User: A tyrosine sits among the strands of the site on my target, an SRPBCC domain-containing protein.

Target: MMNEPLVLEQAFNTSIEHVWSAITSFNEMKEWYFPMLESFEPVLGFETKFKVENKGIEYLHVWKVDEVVPLKKISYEWKFGGYPGNSLLSFELYAQNSKTLLILMHSNLESFRGDIYHDLSKENFRLGWQQIIGKNLVNYLEEKYKD

Starting 76-residue minibinder: EVYGMARYLVRKKGVSRRNRRALRRIIARYERAEAAGASDAEMREILVAMHRAVIPTLIDRGQTLSEIRAEVARAQ

How do they meet?

Model: Binder helix 3 lies across that tyrosine, Y94, and the target's V7, I103, M105 and N-terminal loop, while helix 4 reaches target V7 and E9. All structures and outcomes here are computed predictions, untested by experiment.

User: Tell me whether L65A leaves binding better or worse than in the starting design.

Model: Far worse, by prediction. L65, on binder helix 4, rests against target V7 and E9 and makes a backbone hydrogen bond to E9. With alanine, no reliable complex emerges, probably because a methyl group covers too little of that strand.

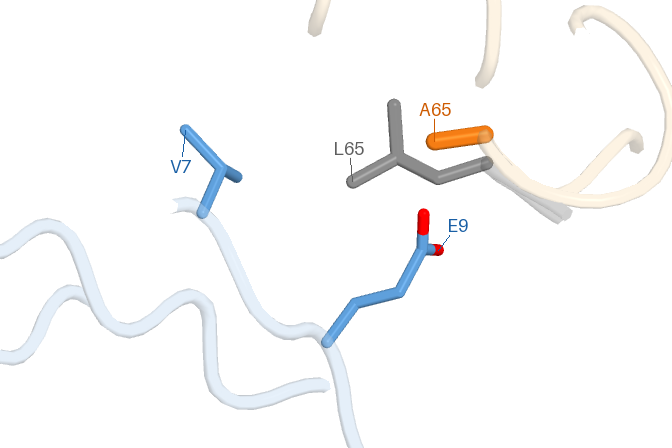
Binder L65A near target V7 and E9, with the old side chain gray, the new one orange and target residues blue. Throughout, dashed lines are the polar contacts of just the one model drawn; some don't hold up in repeat predictions, and the text doesn't count them.

User: Does R52D improve complementarity at the interface?

Model: No, predicted binding worsens greatly. R52, on binder helix 3, forms a salt bridge with target E92, despite lying near the positive K73. Aspartate leaves the binder without a credible placement, plausibly because it repels E92.

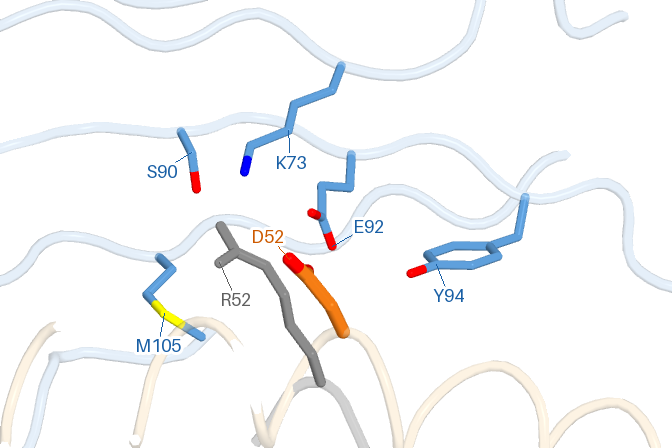
Binder R52D with target K73, E92 and Y94.

User: How's binding affected by L47F?

Model: Positively, in the prediction, so this design becomes the incumbent, the best so far and the base for further replacements. Both helix 3 side chains lean on target N3 and E4, and binder R44 now meets N3 too. The broader ring may cover this loop more fully.

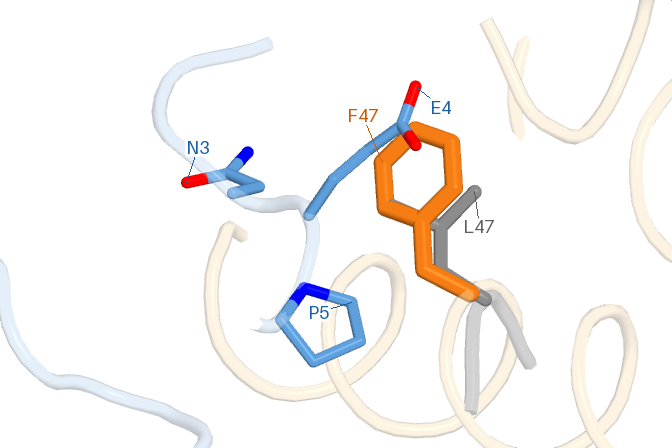
Binder L47F beside target N3, E4 and P5.

User: Good or bad for binding: D40H with R52K?

Model: Bad, as modelled. On binder helix 3, histidine turns a faint contact with target N3 into a hydrogen bond. Lysine, however, loses the salt bridge to target E92 while staying near K73. That may outweigh the gain, though this step cannot separate the replacements.

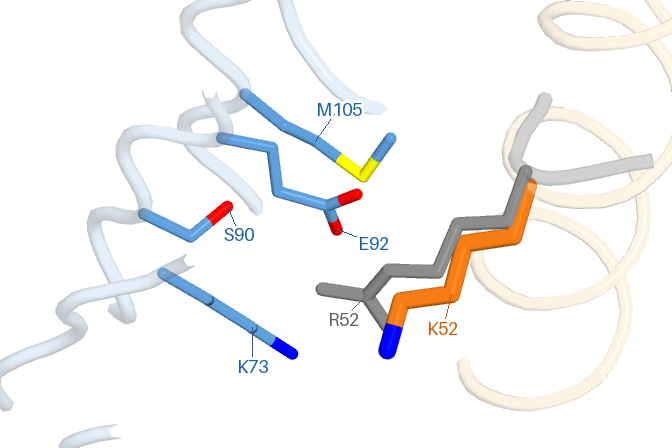
Binder R52K with target K73, S90, E92 and M105.

User: What's your verdict on D40I with Q63I: a help, a hindrance, or neither?

Model: A predicted hindrance. Binder D40 grazes target N3, whereas neither isoleucine, on helix 3 or in the following loop, finds a lasting partner. Binder R44 also trades target N3 for S107. These small shifts offer no clear explanation.

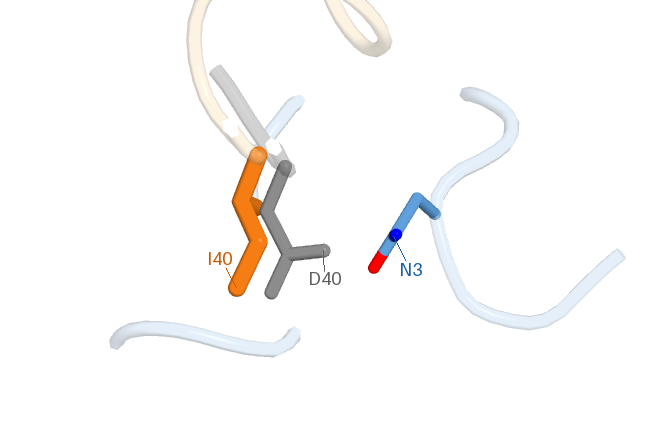
Binder D40I near target N3.

User: Is binding better or worse than the incumbent's with V2A?

Model: Better, by prediction, and the replacement is kept. This helix 1 residue retains its backbone hydrogen bond to target E4 but stops pressing against it. A smaller side chain may suit the space beside that charged residue.

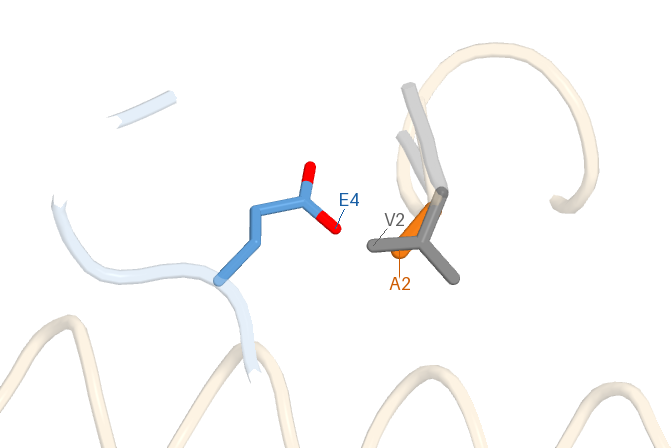
Binder V2A beside target E4.

User: Do A2K and T64Y together improve the fit?

Model: No, computed binding worsens sharply. In the incumbent, A2 bonds through the backbone to target E4, and loop residue T64 skims target E9. The variant has no dependable bound arrangement. Both replacements add bulk, and this step alone cannot assign blame.

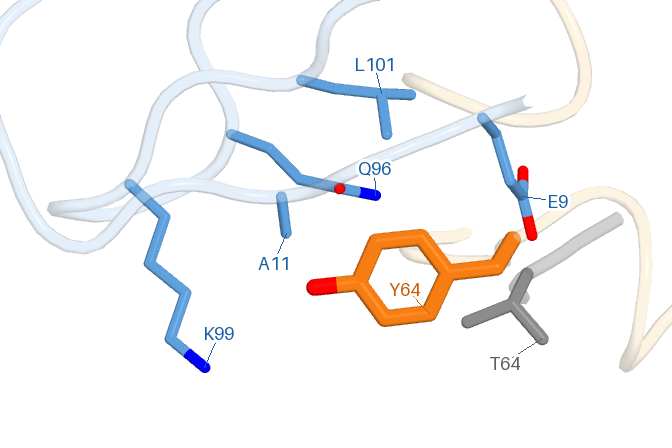
Binder T64Y with target E9, Q96, K99 and L101.

User: How does I55T affect binding?

Model: It isn't expected to, really, so the incumbent stays. I55, on binder helix 3, nestles against target Y94 and I103. Threonine keeps Y94 and gives up I103, while binder V48 picks up target M105. Threonine branches at its beta carbon, like isoleucine, which may preserve the fit.

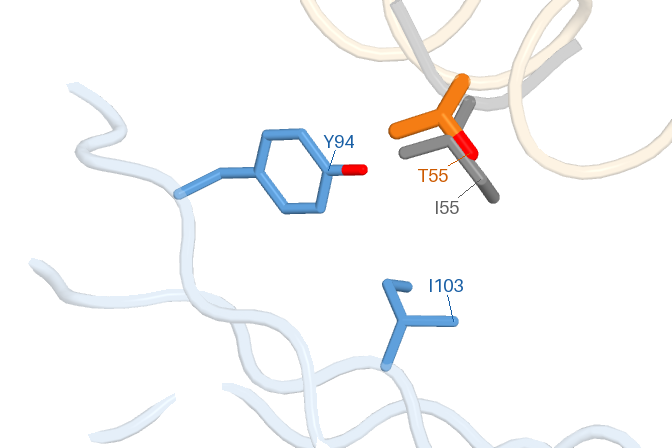
Binder I55T beside target Y94 and I103.

User: Is I55V good or bad for binding?

Model: Neither good nor bad, as predicted, and isoleucine remains. Valine, also beta-branched, still reaches target Y94 and I103, so isoleucine's extra carbon seems dispensable.

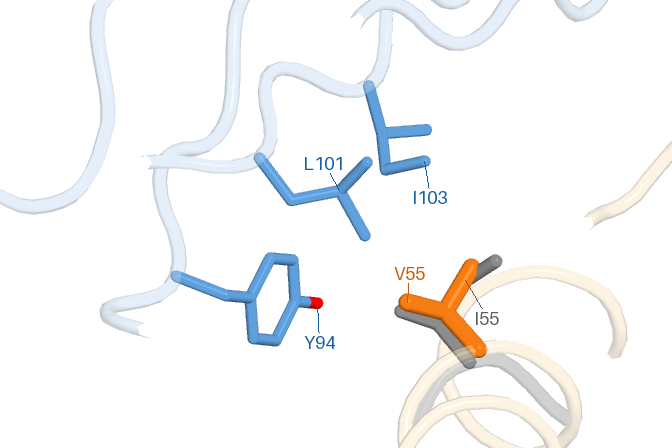
Binder I55V with target Y94, L101 and I103.

User: Would you call I55L a help, a hindrance, or neither?

Model: A hindrance to modelled binding. Leucine holds on to target I103 but loses Y94. It matches isoleucine in size and branches farther from the backbone, suggesting that shape matters more here than hydrophobicity alone.

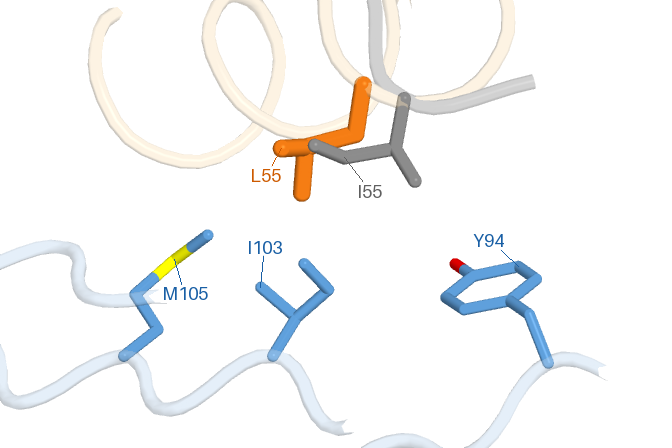
Binder I55L with target Y94, I103 and M105.

User: Tell me whether Y8K with N19H does better or worse than the incumbent.

Model: Better in predicted binding, and both carry forward. Neither position, on binder helices 1 and 2, engages the target consistently before or after. Elsewhere, binder M43 meets target N3, and binder S66 gains a backbone hydrogen bond to target E9. The binder also loses R44's salt bridge to target E110, H51's hydrogen bond to target E4 and R52's packing against target E92. The benefit looks indirect and cannot be credited to either replacement alone.

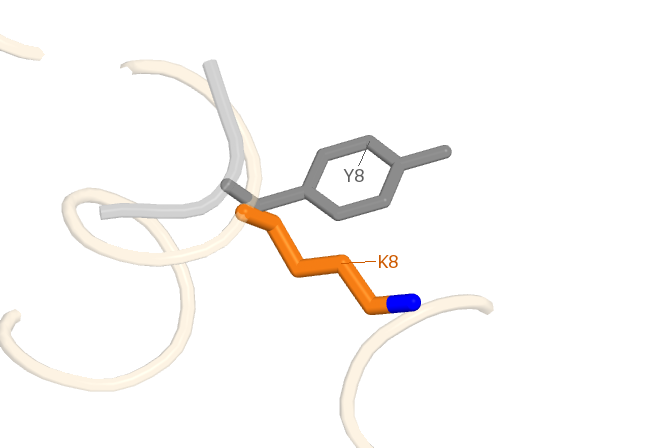
Binder Y8K, with no target residue near enough to draw.

User: Does H51Y improve complementarity?

Model: Yes, predicted binding improves, making this the incumbent. Like histidine, tyrosine extends from helix 3 over target P5, V7 and M105, and it restores a hydrogen bond to target E4. A larger ring with a hydroxyl plausibly suits a nonpolar patch with an acidic edge.

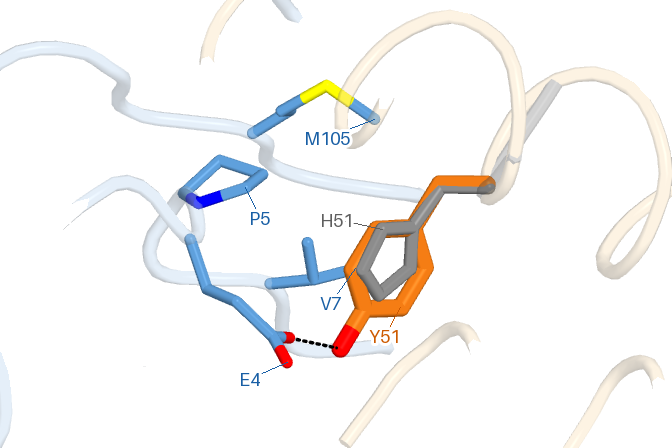
Binder H51Y with target E4, P5, V7 and M105.

User: How's binding affected by R44E with I59V?

Model: Negatively, as computed. On binder helix 3, R44 hydrogen-bonds to target N108. Glutamate bonds to that residue's backbone but brings negative charge near target E110. Valine at binder position 59 keeps target Y94 and loses L101, while binder D40, M43 and F47 all part from target N3. Repulsion, lost packing or both could be responsible.

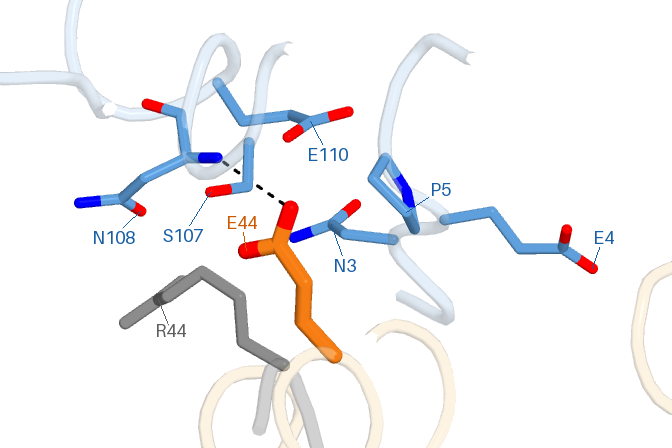
Binder R44E with target N3, S107, N108 and E110.

User: Good or bad: A2V with I55F?

Model: Bad for predicted binding. Valine again presses on target E4, undoing an earlier favorable replacement. Phenylalanine keeps target I103 but exchanges Y94 for V7, echoing leucine's loss of Y94. Either change could contribute.

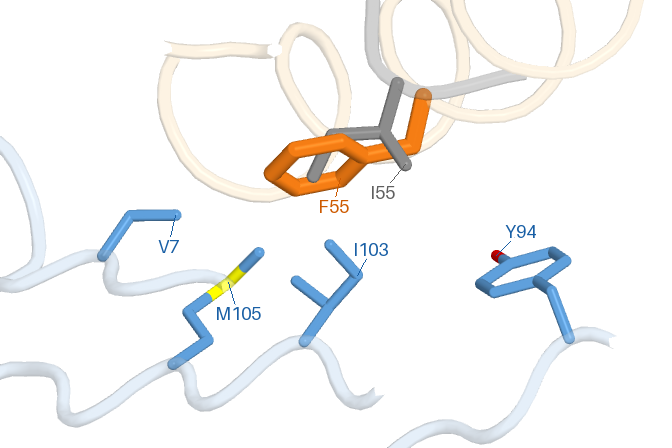
Binder I55F with target V7, Y94, I103 and M105.

User: Your verdict on I68L: help, hindrance, or neither?

Model: Neither, really, in the prediction, so it is not kept. This helix 4 position makes no persistent target contact with either side chain. Binder Y51 loses its hydrogen bond to target E4 at no evident cost, hinting that its ring matters more than that bond.

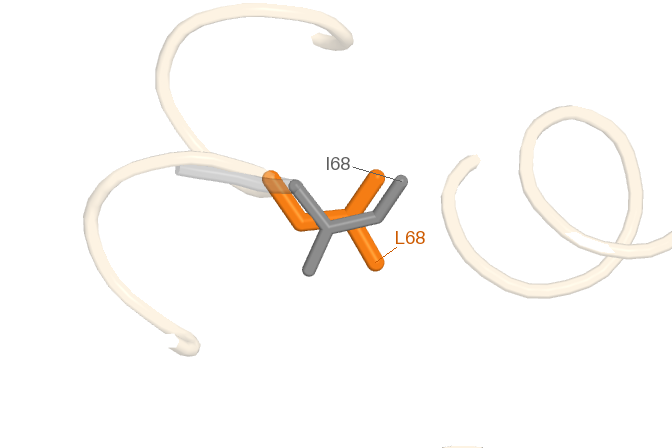
Binder I68L, with no target residue within drawing range.

User: Does A28R leave binding better or worse?

Model: Neither; predicted binding looks about equal, and the incumbent stands. On binder helix 2, neither alanine nor arginine settles against the target, so the added charge apparently has no partner there.

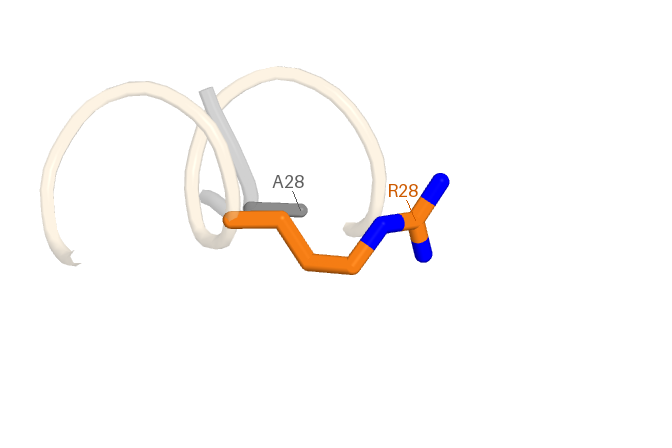
Binder A28R, with no target residue close enough to show.

User: Does T64Y alone improve the fit?

Model: No, modelled binding is essentially unchanged, and threonine stays. Where this loop residue only brushes target E9, tyrosine lies against E9 and L101, but binder I59 loses L101, perhaps an even trade. This casts suspicion on A2K in the earlier pairing, although the incumbent now differs.

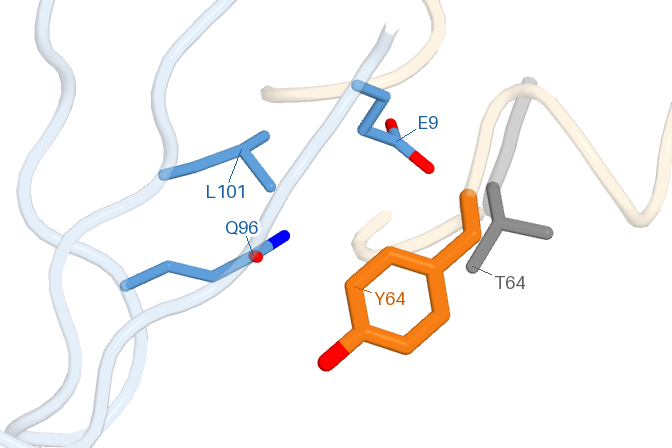
Binder T64Y beside target E9, Q96 and L101.

User: How's binding affected by I59V on its own?

Model: Hardly at all, by prediction, so the incumbent holds. The shorter side chain again keeps target Y94 and drops L101. Since that is tolerated, R44E is the likelier cause of the decline when the two are combined.

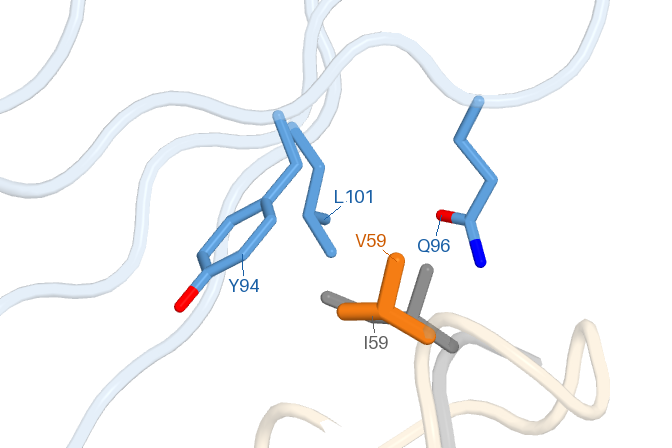
Binder I59V with target Y94, Q96 and L101.

User: Good or bad for binding: Y51D with R69I?

Model: Very bad, as predicted, with no convincing complex. Aspartate removes the ring covering target P5, V7 and M105 and could repel E4. Isoleucine, on binder helix 4, cannot reproduce R69's hydrogen bond to the backbone of target V7. Their separate costs are unknown.

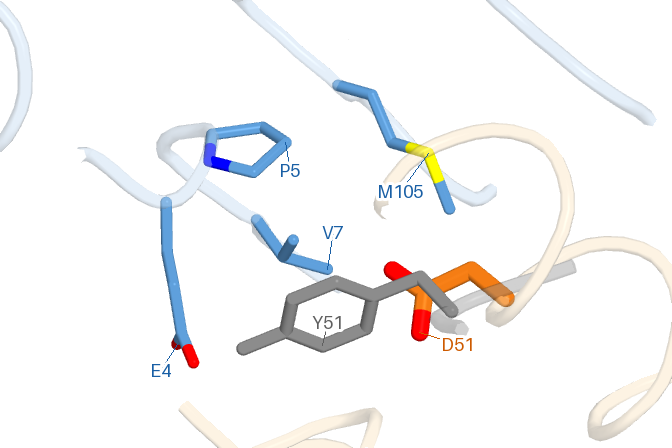
Binder Y51D with target E4, P5, V7 and M105.

User: Which design comes out best, and what does this target want?

Model: The best carries V2A, Y8K, N19H, L47F and H51Y, and is predicted to bind far better than the start, with a confidently modelled interface.

Final sequence: EAYGMARKLVRKKGVSRRHRRALRRIIARYERAEAAGASDAEMREIFVAMYRAVIPTLIDRGQTLSEIRAEVARAQ

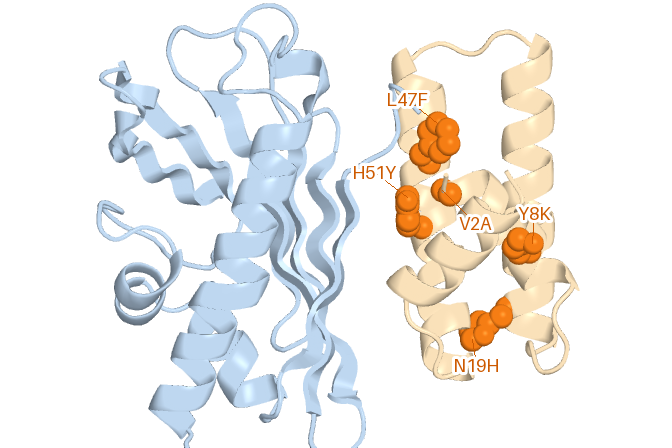
The final complex, with the target pale blue, the binder pale orange and side chains that differ from the start as orange spheres.

The predictions favor aromatic rings on binder helix 3, with F47 against target N3 and E4, and Y51 over target P5, V7 and M105. Binder position 55 prefers a beta-branched residue touching target Y94, while 59 accepts isoleucine or valine. On helix 4, the favored design keeps L65 against target V7 and E9, with L65, S66 and R69 hydrogen-bonding along that strand. Alanine suits binder position 2, and arginine remains the safest choice at 44 and 52, even though neither retains its starting salt bridge.

The predictions argue against trimming binder L65 to alanine, placing aspartate at 52 or using leucine at 55. Less directly, through paired replacements, they also disfavor acidic residues at binder positions 44 and 51, near the target's glutamates, and extra bulk at position 2.